Q: Which surface of the target, a TrfB transcriptional repressor domain-containing protein from a Gammaproteobacteria bacterium, does this 84-residue minibinder cover?

Target: MNAMNNDQFDKLSELIDSDGGPGAQGARLVLVEGVRAKEAAEVVGVTFQSVYKSVRRFKKAFELAKAVHQ

Starting binder: SSKEKFLEILVEQTGISAAELEMLFEAAEMMKTPKAEKFLSTANQLAAAVKSGKASSSEIESLRNQLREAAKDVEKMIEKGEAQ

Computed backbone of the complex, before any changes:
């Protein structure tokens, strides 16, 4: 279940000033590619906790951006 | 699919996104604590109550609130690194 596409992810990354680190890379795998968070964490070399935090950060930014655009 | 319907019900009832719910389920399944078991069981109870069409609005509201609180408990455990 894909929450966003790569362009949306990139724009949100710019909006929140993400460093593009492994946590953010893991969040892309989850939100854009639909990879399970456990697998994404293994692929990018971080903990499940790190992926979870990054996904929440991007999802929160996505929802706020939608609210502002209304 | 029944898994997609299950998640859809929970999203509609709690406002927690499907991505977050899936991660909470992943974390709860890795943990074997009473709080993780409460989250899993409450989620199943809420979805079943909604799907049945026979649960009272009071019962659904109670389950909704219980699930939100259980989700916060699982989230706190994730943030502390207890879901490894």
């Amino acid at each position: 279940m894909n929450a966003m596409n790569n362009d949306q992810f990139d724009k949100l990354s710019e909006l929140i000033d993400s460093d593009g680190g492994p946590g953010a890379q893991g969040a892309r795998l989850v939100l854009v590619e639909g990879v399970r968070a456990k697998e994404a964490a293994e692929v990018v070399g971080v903990t499940f906790q790190s992926v979870y935090k990054s996904v929440r950060r991007f999802k929160k930014a996505f929802e706020l951006a939608k609210a502002v655009h209304q | 699919s029944s898994k997609e319907k299950f998640l859809e019900i929970l999203v509609e009832q709690t406002g927690i996104s499907a991505a977050e719910l899936e991660m909470l389920f992943e974390a709860a399944e890795m943990m074997k604590t009473p709080k993780a078991e409460k989250f899993l069981s409450t989620a199943n109870q809420l979805a079943a109550a909604v799907k049945s069409g026979k649960a009272s609005s009071s019962e659904i509201e109670s389950l909704r609130n219980q699930l939100r609180e259980a989700a916060k408990d699982v989230e706190k455990m994730i943030e502390k690194g207890e879901a490894q």

A: A mostly helical patch, where the target's aromatic Phe48 and Tyr52 lie among the positively charged Arg36, Lys38, Lys53 and Arg56. The binder meets it with helices 2 and 4. Every structure and effect described here is computed, not measured.

Q: What's the verdict on the first step, E20R in the binder?

A: Unfavourable, with weaker predicted binding. Glu20, in helix 2, forms a salt bridge with the target's Arg56. The variant has no reliable modelled pose, but putting a positive charge there plausibly turns attraction into repulsion. The starting design remains the current lead.

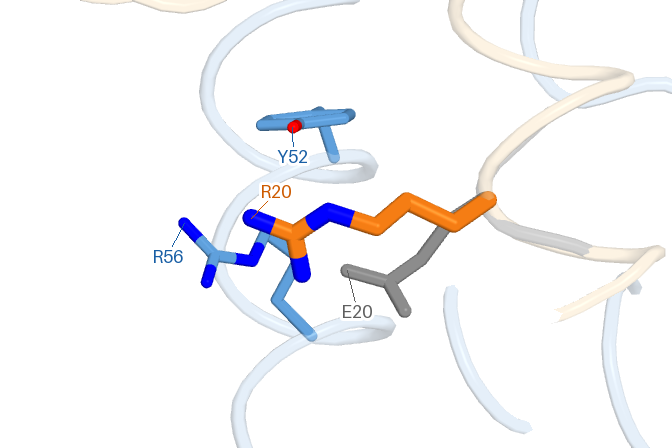
E20R overlaid on the earlier pose near Tyr52 and Arg56, with the old side chain gray, the new one orange and target residues blue. These views use one predicted model apiece and draw its polar contacts as dashes; the discussion ignores those that don't recur across predictions.

Q: Should I expect E26K to leave binding intact, or change it?

A: Change it for the worse, the prediction says. Glu26, in helix 2, pairs with the target's Arg36, touches Phe48 and hydrogen-bonds to the backbone of Ala37 and Lys38. Lysine's placement is uncertain, but it cannot accept hydrogen bonds and would bring positive charge to a positive neighbourhood.

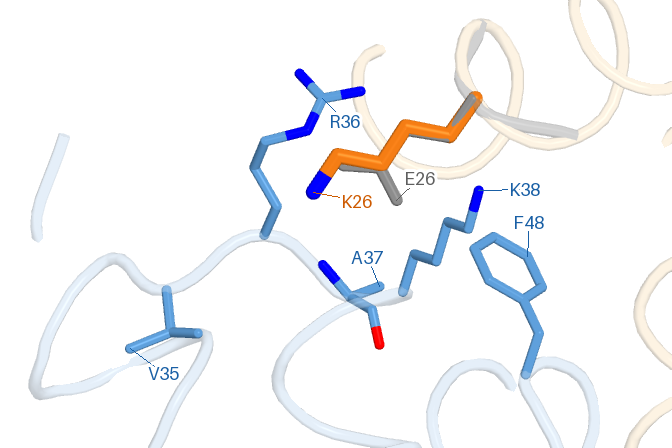
E26K overlaid on the earlier pose, with the target's Arg36, Ala37, Lys38 and Phe48.

Q: Is E79Y enhancing, neutral or detrimental for affinity?

A: Enhancing, as modelled. Glu79, in helix 4, has a salt bridge to the target's Arg56 and a backbone hydrogen bond to Gln49. Tyrosine instead hydrogen-bonds to Arg56 and lays its ring against Tyr52 and Lys53. The binder's Ile78 also reaches Gln49, while its Glu26 loses the salt bridge to Arg36. The added packing probably outweighs the lost charge pairs, and this becomes the current lead.

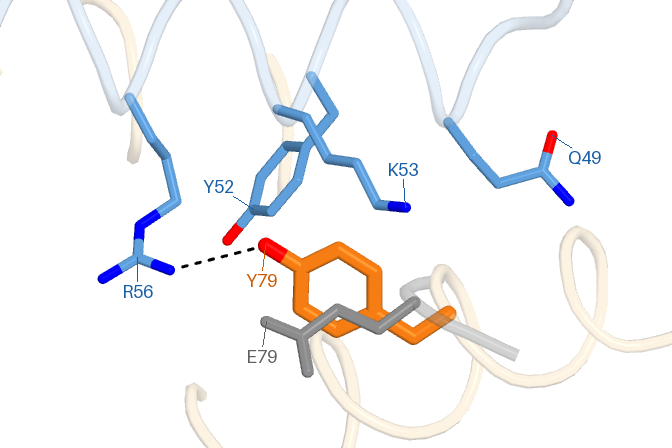
E79Y among the target's Gln49, Tyr52, Lys53 and Arg56.

Q: True or false: E22I would outperform the current lead.

A: False, the two are predicted to roughly tie. Glu22, in helix 2, touches the target's Met1, whereas isoleucine finds no lasting partner. The binder's Glu26 regains its salt bridge to Arg36. The Met1 contact seems to matter little, and the mutation is not kept.

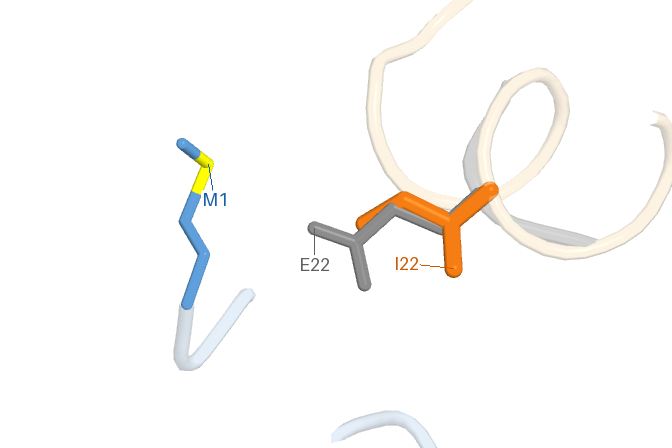
E22I with the target's Met1.

Q: Would A19L, E20N and M23R together raise or lower binding?

A: Lower it sharply, by prediction. In helix 2, Ala19 grazes the target's Leu31 and Val55, Glu20 pairs with Arg56, and Met23 nestles against Ala37, Tyr52 and Val55. No dependable pose emerges. Losing a salt bridge or pushing charge into a hydrophobic site could each hurt, but the effects cannot be separated.

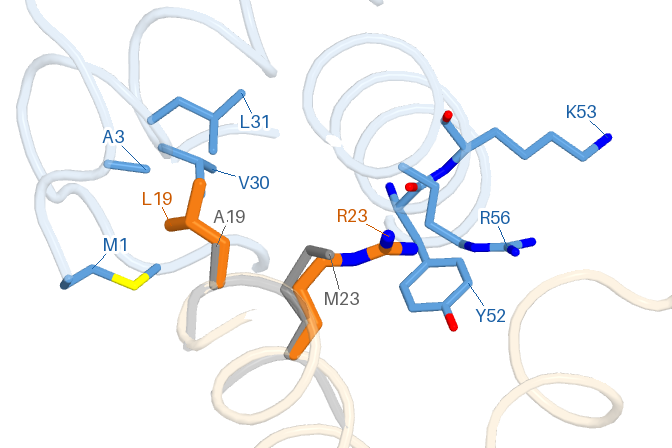
M23R and A19L overlaid on the earlier pose, with target residues including Leu31, Tyr52 and Arg56.

Q: How does E75R compare with the current lead in affinity?

A: It falls far short in the prediction. Glu75, in helix 4, lies against the target's Tyr52, hydrogen-bonds to it and forms a salt bridge with Arg56. The variant cannot be placed with confidence, but arginine would presumably disrupt this network and repel Arg56.

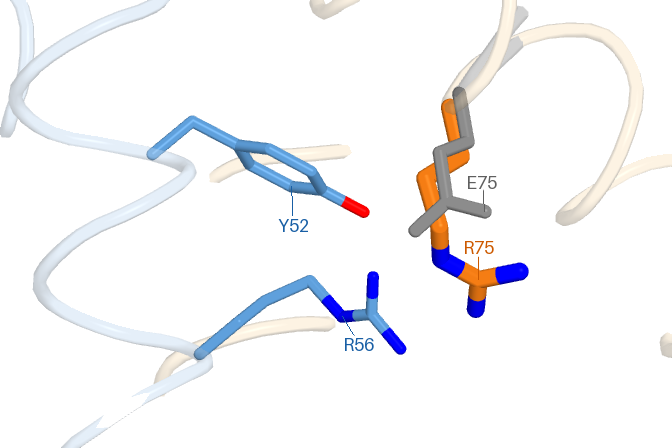
E75R overlaid on the earlier pose beside the target's Tyr52 and Arg56.

Q: What's the verdict on E75A?

A: Very unfavourable, with much weaker predicted binding and no settled pose. Alanine adds neither charge nor bulk, so repulsion alone cannot explain both results at this position. Glutamate's own bonds to the target's Tyr52 and Arg56 appear to be what counts.

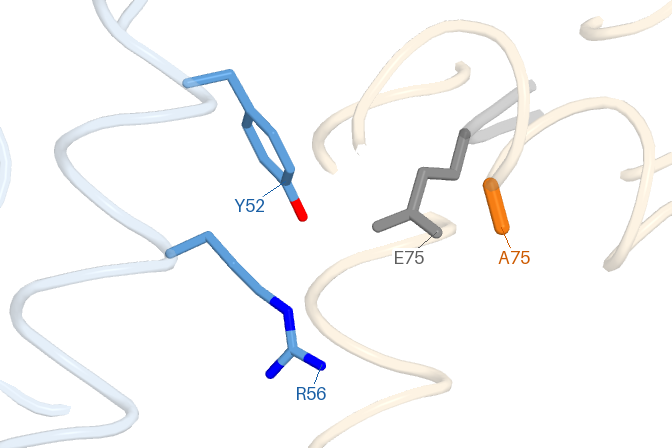
E75A with the target's Tyr52 and Arg56.

Q: Should I expect A27L to preserve binding or alter it?

A: Alter it, much for the worse, in the model. Ala27, in helix 2, sits against the target's Phe48. Leucine is hydrophobic too, yet yields no trustworthy pose. The space probably fits little more than a methyl group.

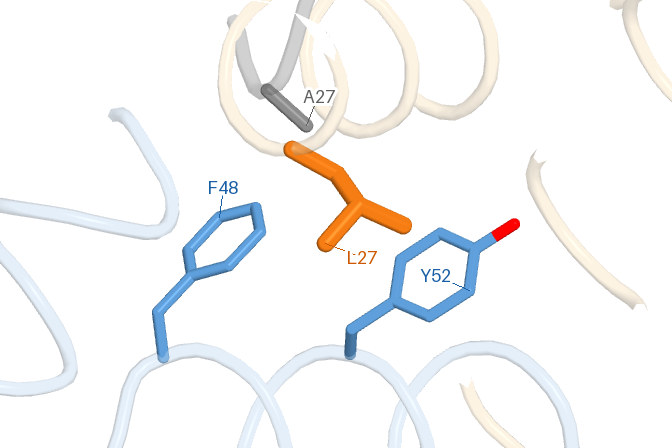
A27L beside the target's Phe48 and Tyr52.

Q: Classify S17E, E22Y and M23Y together: enhancing, neutral or detrimental?

A: Strongly detrimental to predicted affinity. Ser17, in a binder loop, only brushes the target's Lys59, and Glu22 touches Met1. Met23 is more embedded, so a rigid ring there might crowd the target's Ala37, Tyr52 and Val55. With simultaneous mutations and an uncertain pose, that remains a guess.

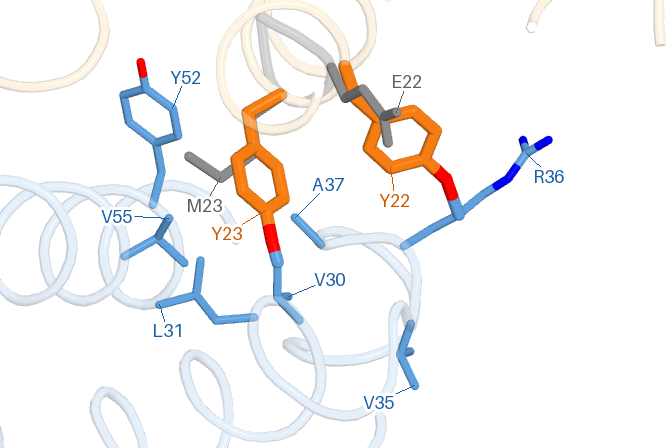
M23Y and E22Y, with target residues including Leu31, Ala37, Tyr52 and Val55.

Q: True or false: E20Y would beat the current lead.

A: False, it is predicted to underperform badly, with no credible pose. Tyrosine removes the salt bridge to the target's Arg56. That exchange helps at binder position 79, but position 20 apparently depends on the charge or has less use for a ring.

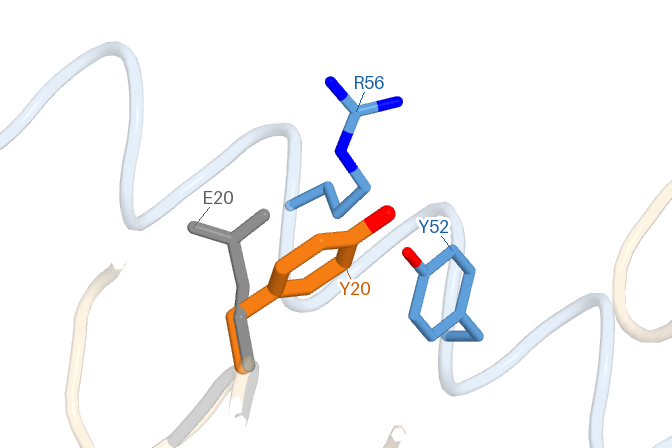
E20Y overlaid on the earlier pose near the target's Tyr52 and Arg56.

Q: Relative to the current lead, would E20D, E22Y and I78D raise or lower binding?

A: Lower it greatly, the model suggests, leaving the pose unresolved. Ile78, in helix 4, covers the target's Phe48, Gln49 and Tyr52, and aspartate is a poor partner for those rings. Asp20 keeps its charge but may not reach Arg56, and Tyr22 replaces the residue touching Met1. No single culprit is established.

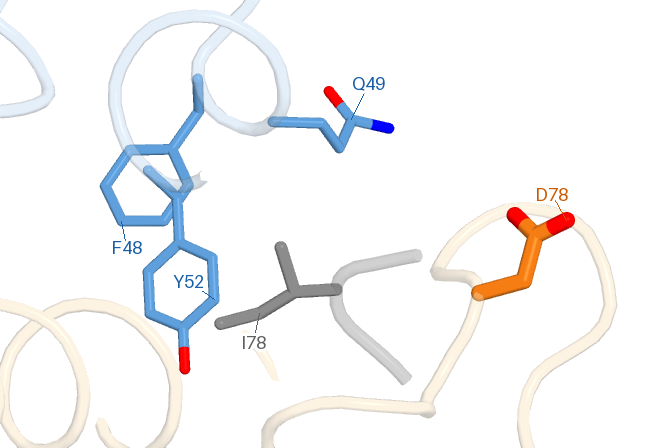
I78D overlaid on the earlier pose, with the target's Phe48, Gln49 and Tyr52.

Q: How does a variant with E20D, E29P and I78V compare?

A: Its predicted affinity falls well short, and its placement is unreliable. Glu29 only skims the target's Arg36, but proline there could distort helix 2. Aspartate and valine each shorten a contacting side chain, possibly loosening the hold on Arg56 and the aromatic rings. Any or all could be responsible.

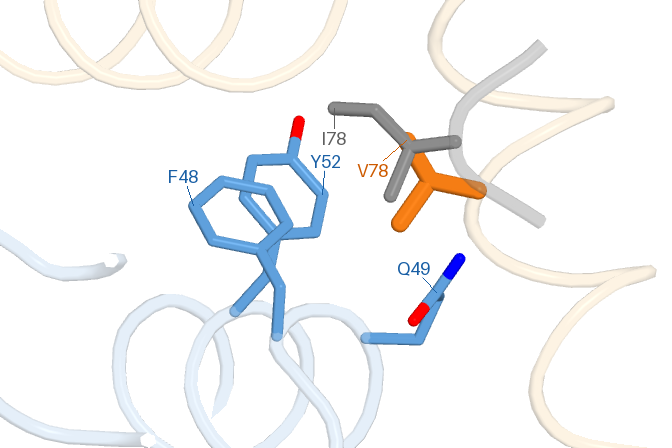
I78V beside the target's Phe48, Gln49 and Tyr52.

Q: What's the verdict on L24R?

A: Unfavourable: predicted binding weakens. Leu24, in helix 2, rests against the target's Tyr52. Arginine hydrogen-bonds to that tyrosine but brings its charge close to Arg56, and the binder's Ile78 loses touch with Gln49. The new bond seemingly cannot pay for the repulsion and lost packing.

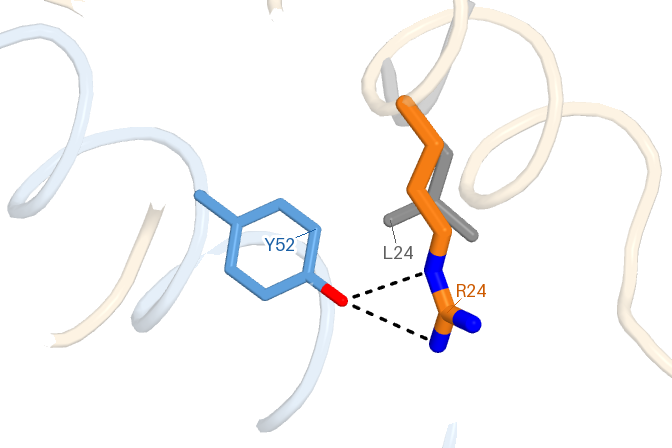
L24R with the target's Tyr52.

Q: Should I expect M23L to leave binding intact?

A: Expect a large change for the worse, with no convincing modelled pose. Leucine keeps the hydrophobic character but is shorter and branched. Methionine's slender, flexible chain probably fits among the target's Ala37, Tyr52 and Val55 in a way leucine cannot copy.

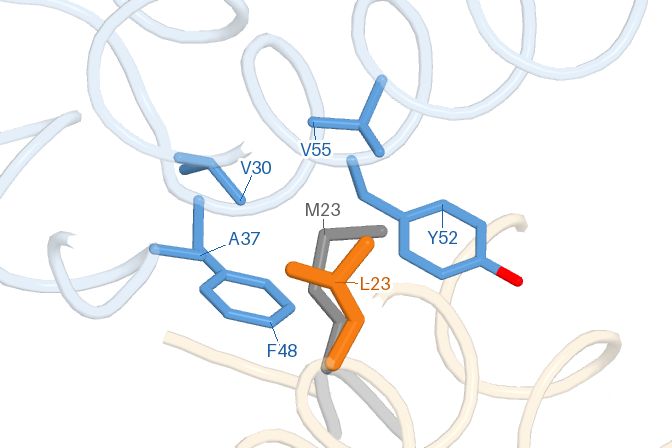
M23L among the target's Val30, Ala37, Phe48, Tyr52 and Val55.

Q: Is E26Q enhancing, neutral or detrimental?

A: Enhancing, by prediction. In the current lead, Glu26 already lacks its salt bridge to the target's Arg36. Glutamine keeps the backbone hydrogen bonds to Ala37 and Lys38, still touches Arg36 and Phe48, and shifts its packing from Ala37 to Lys38. It also hydrogen-bonds to Glu39, which glutamate would tend to repel. An amide can both donate and accept, which likely explains the gain. This variant is now the current lead.

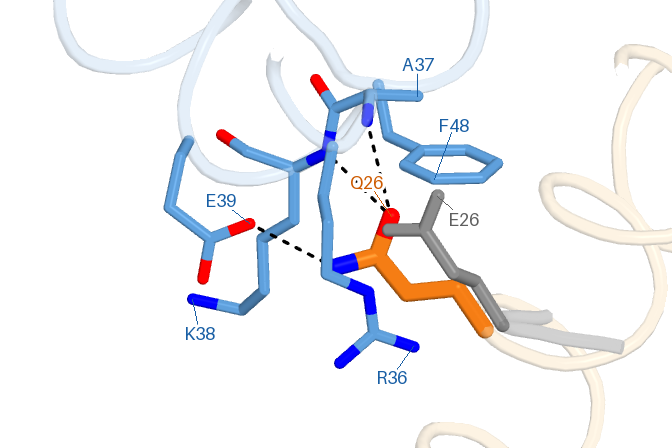
E26Q with the target's Arg36, Ala37, Lys38, Glu39 and Phe48.

Q: True or false: adding A36S, T42I and K80R would outperform the current lead.

A: True, it is predicted to, and all three are carried forward. Binder positions 36 and 42, in helix 3, make no persistent target contact before or after. Arg80, in helix 4, just grazes the target's Gln49, where lysine had no stable contact. Elsewhere, the binder's Ala83 settles against Phe48 and its Glu82 leaves Gln49. These shifts do not clearly explain the gain, and no one mutation can be credited.

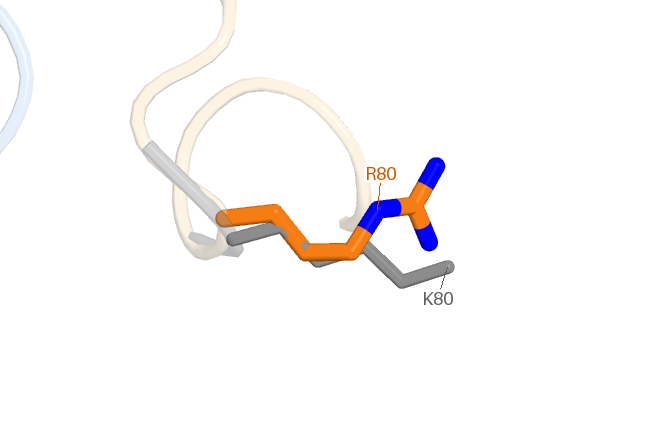
K80R, with no target residue near enough to be drawn.

Q: Would Q26W, E75D and A83F together raise or lower binding?

A: Lower it steeply, as computed, with no firm pose. Tryptophan is unlikely to reproduce Gln26's hydrogen bonds, aspartate may be too short to bridge the target's Tyr52 and Arg56, and phenylalanine at loop position 83 could crowd Phe48. Their separate effects are unknown, and none is kept.

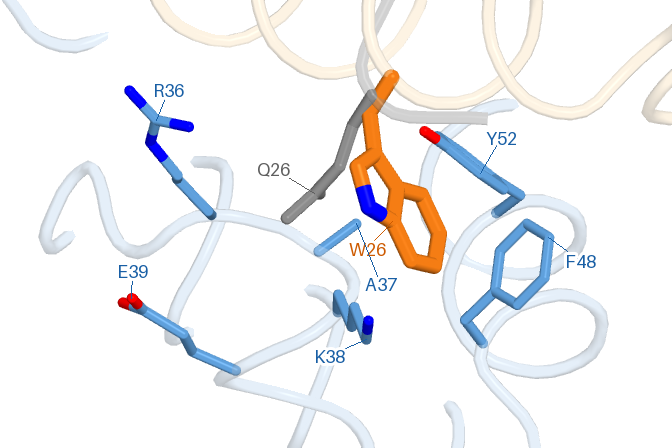
Q26W among target residues including Arg36, Lys38, Glu39 and Phe48.

Q: Which design comes out best overall?

A: The one carrying E26Q, A36S, T42I, E79Y and K80R. It is predicted to bind far better than the start, with a confidently modelled interface.

Final binder: SSKEKFLEILVEQTGISAAELEMLFQAAEMMKTPKSEKFLSIANQLAAAVKSGKASSSEIESLRNQLREAAKDVEKMIYRGEAQ

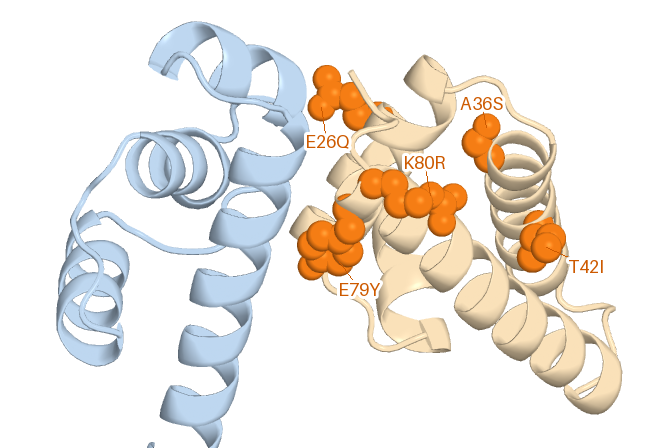
The final complex, with the target pale blue, the binder pale orange and side chains that differ from the start as orange spheres.

Q: What does this target want from a binder?

A: The predictions favour a closely fitted hydrophobic centre over the target's Phe48 and Tyr52. On the binder, that means flexible Met23, nonpolar Leu24 and small Ala27, supported by Met30, Ile78 and Ala83, whose individual contributions are not isolated.

Around that centre, they favour glutamates at binder positions 20 and 75 to pair with the target's Arg56, with Glu75 also bonding to Tyr52. Position 79 does better with a tyrosine that both packs and hydrogen-bonds. Position 26 does better with a neutral amide linking the target's Ala37 and Lys38 backbone to Glu39, while the binder's Glu29 pairs with Arg36 in the final model.

They argue against positive charge at binder positions 20, 24, 26 and 75, losing either glutamate beside Arg56, and extra bulk at 27. Even leucine for methionine at 23 is disfavoured, so shape seems to matter as much as hydrophobicity.